The target is an alpha/beta hydrolase fold-3 domain-containing protein from Polyporales.

Target sequence: MSQYSHLAEVDPEFAPLRSQFPPIPDVIDAKVLRSMYDSATVSCAKKSWGQRLPPDSEYRVDDHQICVNDGKITLRCLVPTPQGTESQEYPLLYWMHGGGCCLGTIESDDYLLRILCVEHQISIVNVDYRLAPEYKFPTGLDDAYAGLKWAASHTSLLSASLSQGFIVGGTSAGGNLSAVMTHRARDDPFFSDKKITGQILMMPTVLHPDGYPDEYKSELLSFDQNWDAPLLSRADVRMLFGWIGAPNPRDPNISPLLYPSHKDLPPAYFQVCGLDPLRDEGLLYEKILKEAGVRTRLDIYPGVPHTFYLFTPDIKQAVKLEKDLNDGIRWLLQGGPGS

Starting binder: MKKSAIRVFLQAMISELIKFLEEEVEELENDNDDLSEDDREDPDYVRRYLRRYRRRYIDGDDDDDDDDDDDVDDDNRMRRILSRFLARLYRRRR

Predicted structure:
């Protein structure tokens, strides 16, 4: 039994909502499932955050297309425009949406990102990376990395100063991509004078489930313990990784926990849900980063499932999660001060 | 203000699925493809399940009559029937 198994005891406010999840037909066609989830995620986000959007005058939105290998991708740029500060420069957040690298669009988190843009006076680039299975691993990762280089090279257009902060972030698969971004950028001369200063890892995947290292298997129990979790089950995770098509489950570019060194990575802000198949790998990655000398901040949400805040935004833990996200962003912008 | 975010999410998912299934049933009829010899795959049979599914999850929660224990079993059967239909559509398109 995991030392973390008590974190899966269902939250009292979530417990009665769990029964409101009707059984959904099994959808094995990625395009059909994507259409369902993209529509539903946006509708849900509009309900949760739509009434809290900042006035249009407080930020600008510009979409840019950039060339990538055999295609083009869209980067949505959000830039603060408070009155009387048109020459102001802002820190930069590079955002990668969730959805198992198979689902989601730049619309998935768009409402939240507009709120964060104004709340933190931070320029945001939201990347529309190409999705599996149409574009198998590593296409989406390479797209996200090309977008990262574009964002770091276009700071004037973004009213951004990387010296004020350069953060990568995302939820779920977006957290996976964020972790990989920090490893690749650390080792890429292109970023030597453009260093990433923070990472936001919300319920990240950091290990392919077929890539669990033997030395950690006794610490990675949540994938089986939370096999039937609402919102994201073990079966869902296996289906998504099957569509991703990474031939080596231990490739660090899909399993960033397995990079040979975690030294010199930027401060990492983690959120981890207790009723989540991905719980233990998130906790383990935080521990490994801390042991490697990386500054970490971790918020744990007992008894709630993967991405619960999108679906139950009014429960106390969801309200707390949003407050914690804002505090985590502030902590990163202060350079991840020591705990 | 009363419709929860989880209900909005689920209704949007189910509505999109129903739209897709209705279009696929129409395409099967128009393509003059061999329909399954199994009556459960007949377009009218699938349409009946879609109407029940829509009523239960989109339209019909005005219906407060229930002790929903037996309804959960029917929901699971309906889910399985639609899941099998979706799997067959997927295989046919390949």
């Amino acid at each position: 039994m995991s030392q973390y198994s008590h974190l899966a005891e269902v939250d009292p406010e979530f417990a009665p909502l769990r029964s409101q999840f009707p059984p959904i037909p099994d959808v094995i066609d990625a395009k059909v499932l994507r259409s369902m989830y993209d529509s539903a995620t946006v509708s849900c986000a509009k309900k949760s955050w739509g009434q809290r959007l900042p006035p249009d005058s407080e930020y600008r939105v510009d979409d840019h297309q950039i060339c990538v290998n055999d295609g083009k991708i869209t980067l949505r740029c959000l830039v603060p425009t408070p009155q009387g500060t048109e020459s102001q420069e802002y820190p930069l957040l590079y955002w990668m949406h969730g959805g198992g690298c198979c689902l989601g669009t730049i619309e998935s988190d768009d409402y939240l990102l507009r709120i964060l843009c104004v709340e933190h006076q931070i320029s945001i680039v939201n990347v529309d990376y190409r999705l599996a299975p149409e574009y198998k691993f590593p296409t989406g990762l390479d797209d996200a990395y090309a977008g990262l280089k574009w964002a770091a090279s276009h700071t004037s257009l973004l009213s951004a100063s990387l010296s004020q902060g350069f953060i990568v972030g995302g939820t779920s698969a977006g957290g996976n991509l964020s972790a990989v971004m920090t490893h690749r950028a650390r080792d890429d001369p292109f970023f030597s004078d453009k260093k990433i200063t923070g990472q936001i890892l919300m319920m990240p995947t950091v290990l392919h489930p077929d890539g669990y290292p033997d030395e950690y298997k006794s610490e990675l129990l949540s994938f089986d313990q939370n096999w039937d979790a609402p919102l994201l089950s073990r079966a869902d995770v296996r289906m998504l990784f099957g569509w991703i098509g990474a031939p080596n489950p231990r490739d660090p570019n899909i399993s960033p926990l397995l990079y040979p060194s975690h030294k010199d990575l930027p401060p990492a802000y983690f959120q981890v849900c207790g009723l989540d198949p991905l719980r233990d790998e998130g906790l383990l990655y935080e521990k490994i980063l801390k042991e490697a000398g990386v500054r970490t901040r971790l918020d744990i949400y007992p008894g709630v499932p993967h991405t619960f805040y999108l679906f139950t935004p009014d429960i106390k833990q969801a309200v707390k999660l949003e407050k914690d996200l804002n505090d985590g962003i502030r902590w990163l912008l202060q350079g991840g001060p020591g705990s | 203000m009363k419709k929860s975010a989880i209900r909005v999410f689920l209704q949007a998912m189910i509505s999109e699925l129903i739209k897709f299934l209705e279009e696929e049933v129409e395409e099967l009829e128009n393509d003059n493809d061999d329909l399954s010899e199994d009556d459960r795959e007949d377009p009218d049979y699938v349409r009946r399940y879609l109407r029940r599914y829509r009523r239960r999850y989109i339209d019909g929660d005005d219906d407060d009559d229930d002790d929903d224990d037996d309804d959960v079993d029917d929901d699971n059967r309906m889910r399985r029937i639609l899941s099998r239909f979706l799997a067959r559509l997927y295989r046919r398109r390949r």

None of these binders was made or assayed; all structures and binding effects are predictions.

## Variant 1

K3R, I14M and D75K left computed binding about level with the starting design, which remained the reference. Binder R3 kept the backbone hydrogen bond to target K47, and K75 lay against target P23 as the aspartate had. M14 reached target P25, while binder R79 lost contact with P23 and P25, so gains and losses may have cancelled.

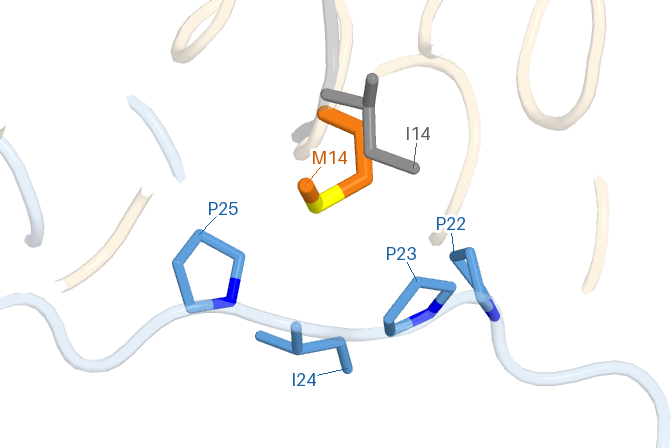
I14M beside target P22, P23, I24 and P25, with the old side chain gray, the new one orange and target residues blue. Each close-up shows one of several predicted models, with close polar atoms joined by dashes; only those that persist from model to model count as bonds in the text.

## Variant 2

Combining K3R, Y53F and I58V gave a poorer predicted binder. Without its hydroxyl, binder residue 53 lost its hydrogen bond to the target P23 backbone and shifted from P25 to P22. That loss is a plausible cause, since position 3 kept its contact and position 58 had no steady one.

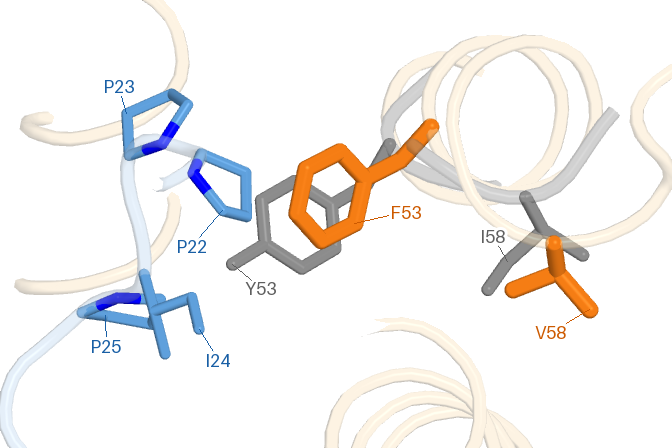
Y53F and I58V with target residues P22 to P25.

## Variant 3

I6L, I14M and D75K were predicted to boost binding, and this variant became the reference. Binder L6 retained the contacts with target F21 and F311, including the backbone hydrogen bond to F311, and also reached target L17 and Q20. Binder K75 hydrogen-bonded to the target backbone at S19 and F21, while M14 made only glancing contact. Because I14M and D75K had brought no gain alongside K3R, a better fit of leucine in this largely hydrophobic patch is the likeliest explanation.

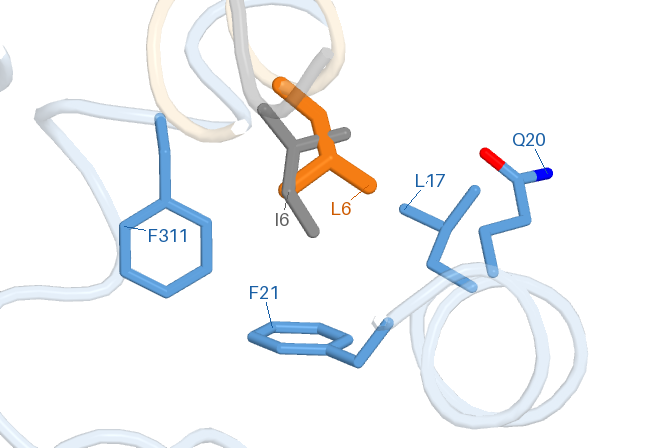
I6L among target L17, Q20, F21 and F311.

## Variant 4

With M13L and L89A, computed binding went up, and both were carried into the new reference. Binder L13 stayed on target M36 and A40 but gave up I24, and position 89 had no lasting contact before or after. The hydrogen bond to the target P23 backbone passed from binder Y53 to Y49. Leucine's lower flexibility may have helped, but the contacts do not clearly explain the gain.

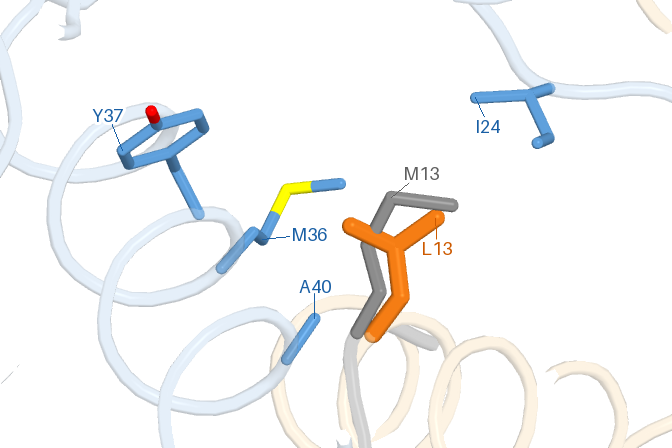
M13L with target I24, M36, Y37 and A40.

## Variant 5

The pair Y57I and L82A was strongly disfavored by the calculation. Binder Y57 had rested on target P22 and L82 on target P25, and neither smaller replacement held a contact. Binder Y49 also lost its hydrogen bond. Proline rings offer nonpolar surfaces to aromatic and aliphatic side chains, and losing that packing probably accounted for the drop.

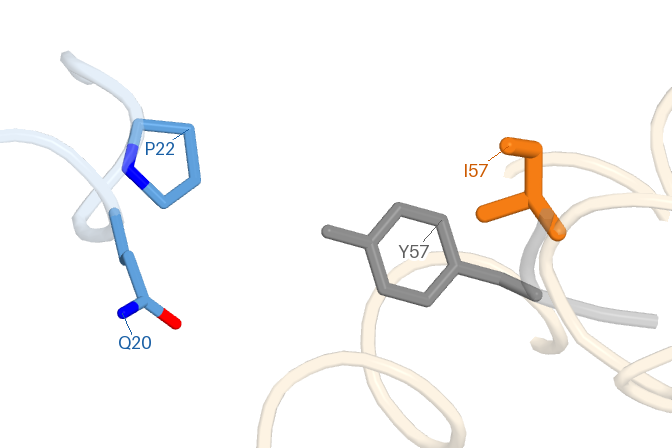
Y57I near target Q20 and P22.

## Variant 6

A variant carrying Y53F, L82M and S83N was predicted to bind more weakly than the reference. Binder M82 added contact with target P23, and N83 added a hydrogen bond to target D26. However, F53 no longer touched target P22, and binder Y49 lost its bond to the P23 backbone. As in variant 2, losing a tyrosine bond there may have mattered.

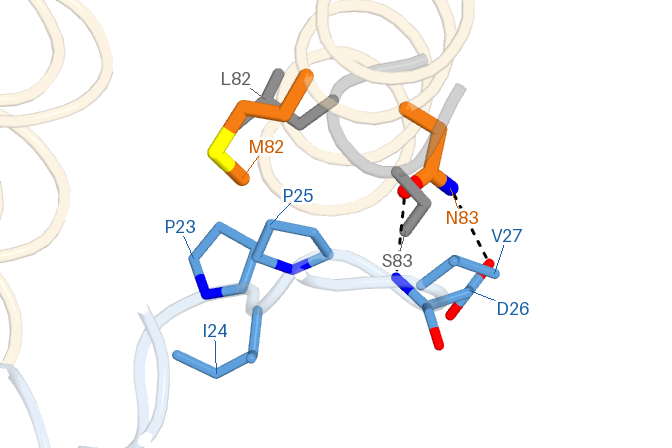
S83N and L82M along target residues P23 to V27.

## Variant 7

Computed binding fell sharply with A5M, A12P and E16R, and the binder could not be placed reliably. In the reference, A5 sat against target F311 and P313, A12 against target A40, and E16 bonded to target S35. Added bulk, a helix-breaking proline and a charge reversal could each have disturbed the first helix.

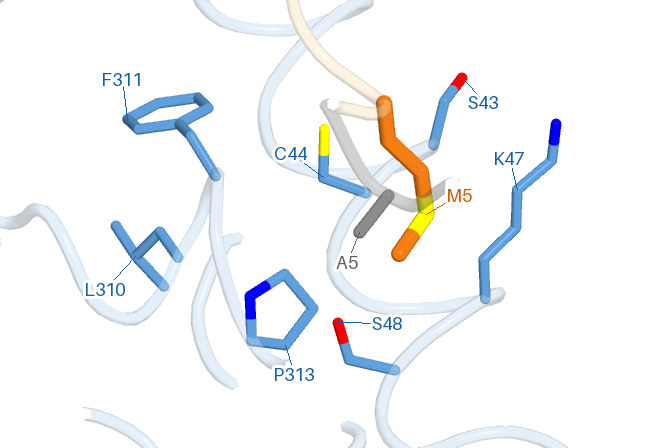
A5M with nearby target residues, including C44, K47, F311 and P313.

## Variant 8

V8D, A12Q and Y90R made a far poorer predicted binder, with no dependable model of the complex. Binder V8 had contacted target S43 and K47, A12 target A40, and Y90 target I28 and D29. Aspartate is a poor helix former and glutamine may have crowded A40, but the effects cannot be separated.

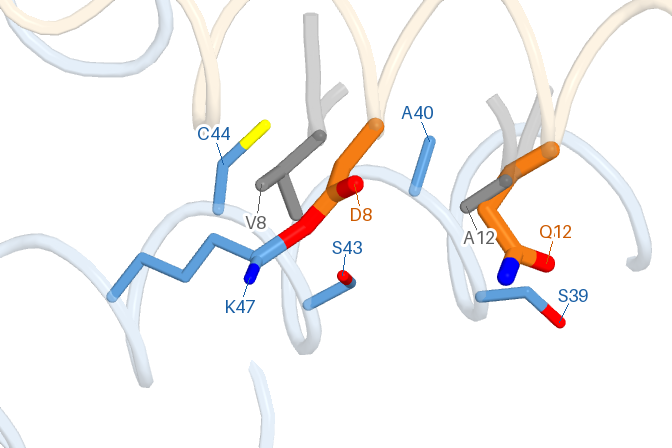
V8D and A12Q with target S39, A40, S43, C44 and K47.

## Variant 9

Y57W together with Y90R was predicted to diminish binding. The binder's tyrosines had covered target P22 and target I28 and D29, respectively. W57 only grazed Q20 and P22, while R90 skimmed V27 and I28 and formed no salt bridge with D29. Neither a larger ring nor a positive charge appeared to replace tyrosine's fit.

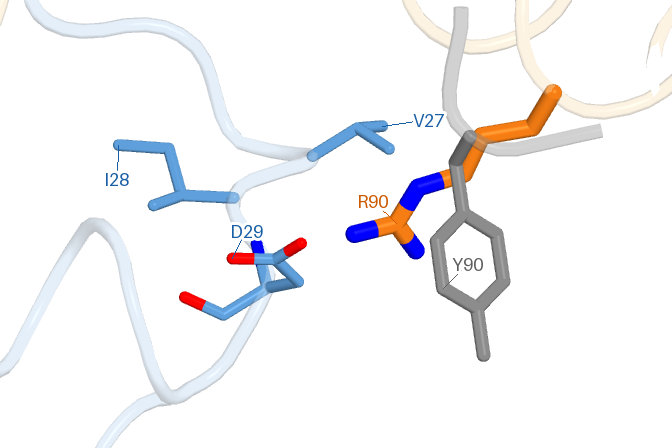
Y90R near target V27, I28 and D29, with the old binder laid onto the new pose.

## Variant 10

The third-helix mutations K75I, R79F and S83I sent computed binding steeply down. Binder position 75 lost target P23, position 79 moved from target I24 to P22, and I83 touched target P25 but could not keep serine's hydrogen bond to the D26 backbone. This target loop exposes polar backbone as well as prolines, so extra hydrophobicity alone may suit it poorly.

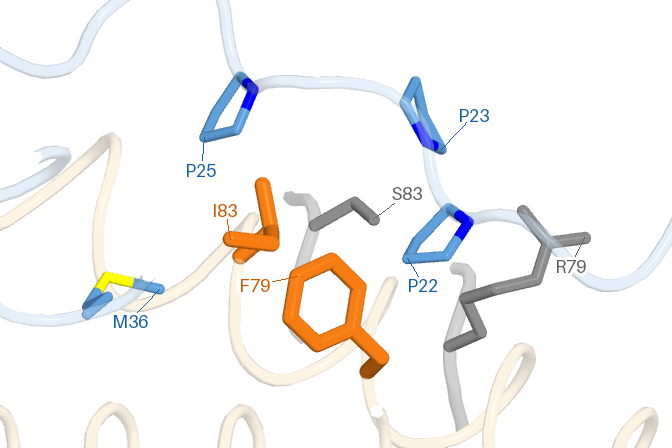
R79F and S83I with target P22, P23, P25 and M36, the old binder overlaid on the new pose.

## Variant 11

A5G, L17I and K75Q were heavily disfavored, and the calculation found no convincing placement. Binder A5 had touched target F311 and P313, binder L17 target P25 and M36, and binder K75 target P23. Glycine and beta-branched isoleucine support helices less well than the residues they replaced, which may have loosened the first helix.

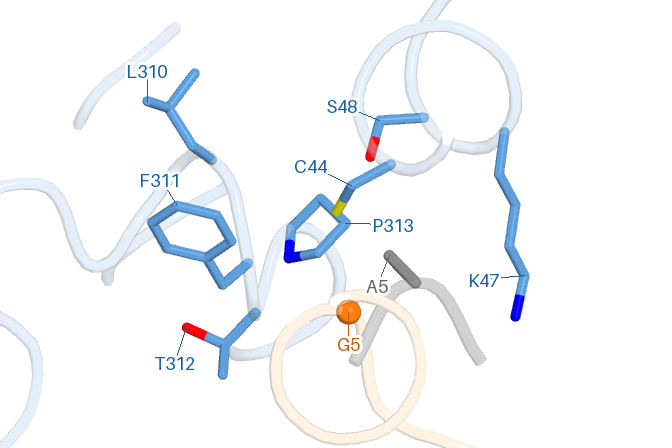
A5G with target C44, K47, S48 and L310 to P313.

## Variant 12

F20H and S83N made little difference to predicted binding, so the reference was kept. Binder H20 met target V32 as phenylalanine had. N83 preserved the bond to the target D26 backbone and added bonds to the D26 side chain and V27 backbone. Such bonds compete with water, which may explain why they brought no net gain; binder L10 also lost target P22.

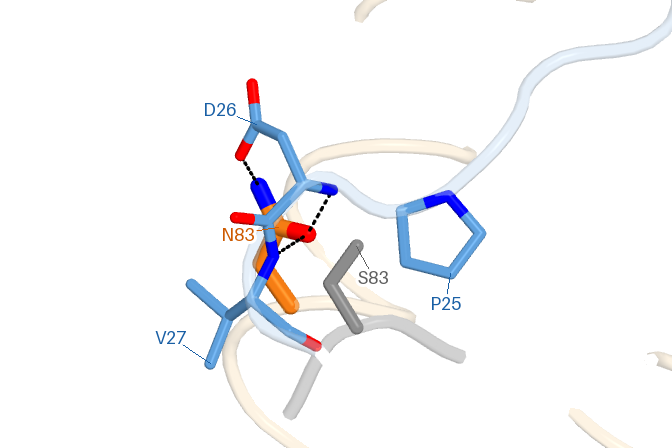
S83N beside target P25, D26 and V27.

## Variant 13

With E16S, D69Q and L82F, the design was predicted to bind much more weakly, and its position on the target was uncertain. Serine may be too short to replace binder E16 across target S35, M36 and S39, and phenylalanine may fit target P25 less well than L82 did. Binder D69, in a loop, had no regular contact to lose.

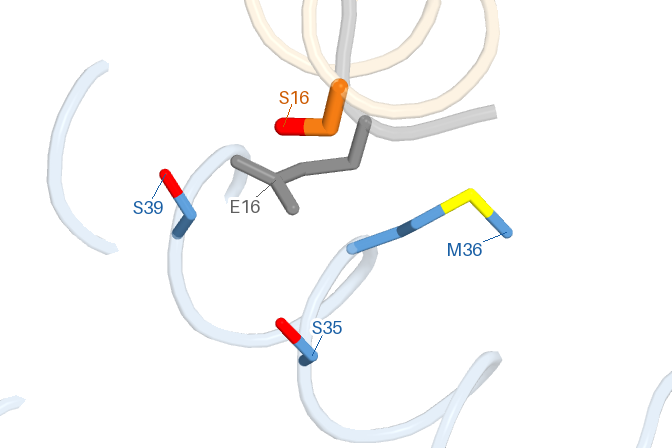
E16S with target S35, M36 and S39.

## Variant 14

E16N and F20L greatly reduced computed binding. Binder residue 16 traded its hydrogen bond to target S35 for bonds to S39 and the M36 backbone, and L20 only brushed target V32, where the ring had packed. Binder A5 and L13 lost target F311 and A40, respectively, suggesting that the first helix was less well seated.

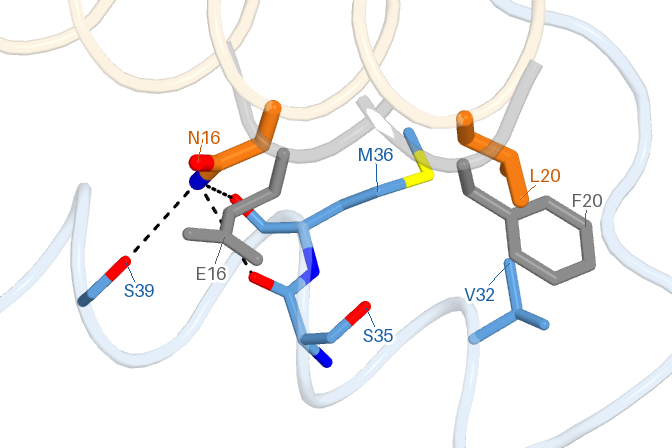
E16N and F20L facing target V32, S35, M36 and S39.

## Variant 15

The calculation disfavored F9A, L13M and Y90N. Binder A9 still touched target A40, C44 and F311, though alanine offers much less surface than phenylalanine. M13 exchanged target A40 for I24, and N90 lost target D29 and scarcely reached I28. Both the missing rings and the return to methionine could have contributed.

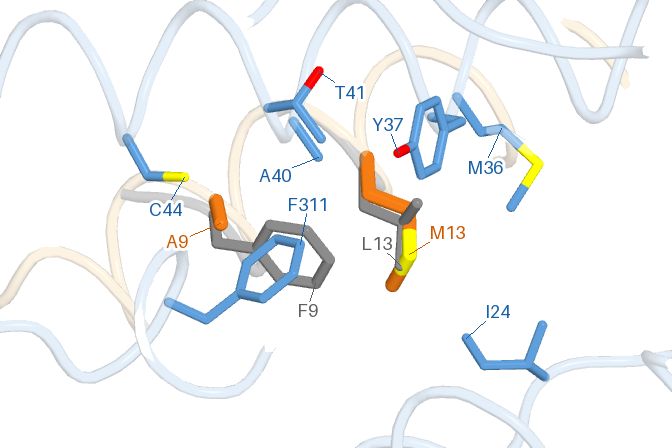
F9A and L13M with target residues including I24, M36, A40, C44 and F311.

## Variant 16

F20L, Y53F and L86Y produced a much poorer predicted binder, with no trustworthy bound arrangement. Binder F20 had covered target V32, Y53 target P22 and P23, and L86 target P25. F20L and Y53F had each appeared in disfavored variants, and the bulkier Y86 may have added crowding.

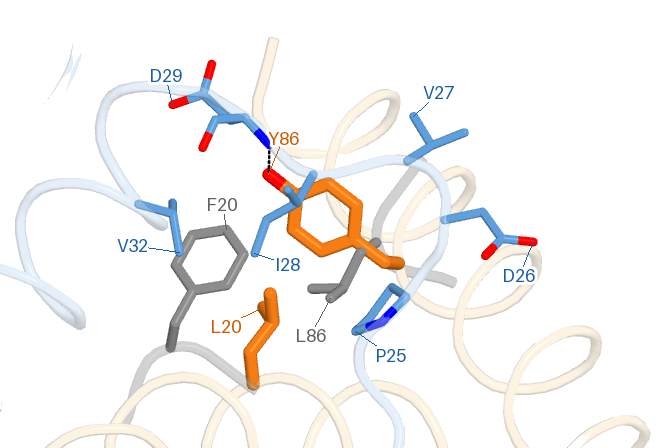
L86Y and F20L with target P25 to D29 and V32.

## What the predictions favor

The best design was variant 4, carrying I6L, M13L, I14M, D75K and L89A. It was predicted to bind far more tightly than the start, with a confidently modelled interface.

Final sequence: MKKSALRVFLQALMSELIKFLEEEVEELENDNDDLSEDDREDPDYVRRYLRRYRRRYIDGDDDDDDDDDDDVDDKNRMRRILSRFLARAYRRRR

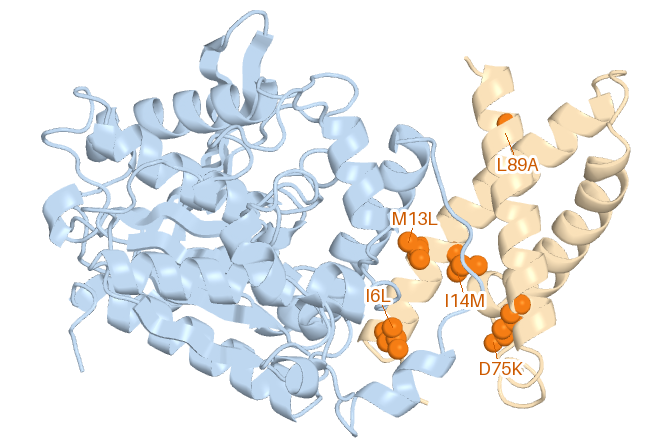
The final complex, with the target pale blue, the binder pale orange and side chains that differ from the start as orange spheres.

The predictions favor a first helix with a largely hydrophobic face. That means leucine at binder position 6 against target L17, F21 and F311, phenylalanine at 9 against target A40, C44 and F311, and leucines at 13 and 17 against target M36. Small alanines at 5 and 12, valine at 8, glutamate at 16 reaching target S35, and a ring at 20 over target V32 are worth retaining.

Along the target's proline-rich loop, the predictions favor binder tyrosines at 49, 53 and 57 around P22 and P23, with a hydroxyl bonded to the P23 backbone. They also favor long polar residues at 75 and 79, leucines at 82 and 86 on target P25, a hydrogen-bonding residue at 83 for the target D26 backbone, and tyrosine at 90 on target I28 and D29.

Variants that shrank these packing residues, put helix-weakening residues in the first helix, or made the third helix's polar contacts hydrophobic were disfavored, and extra hydrogen bonds did not ensure a predicted gain. Every variant combined mutations, so these preferences for single positions remain inferences.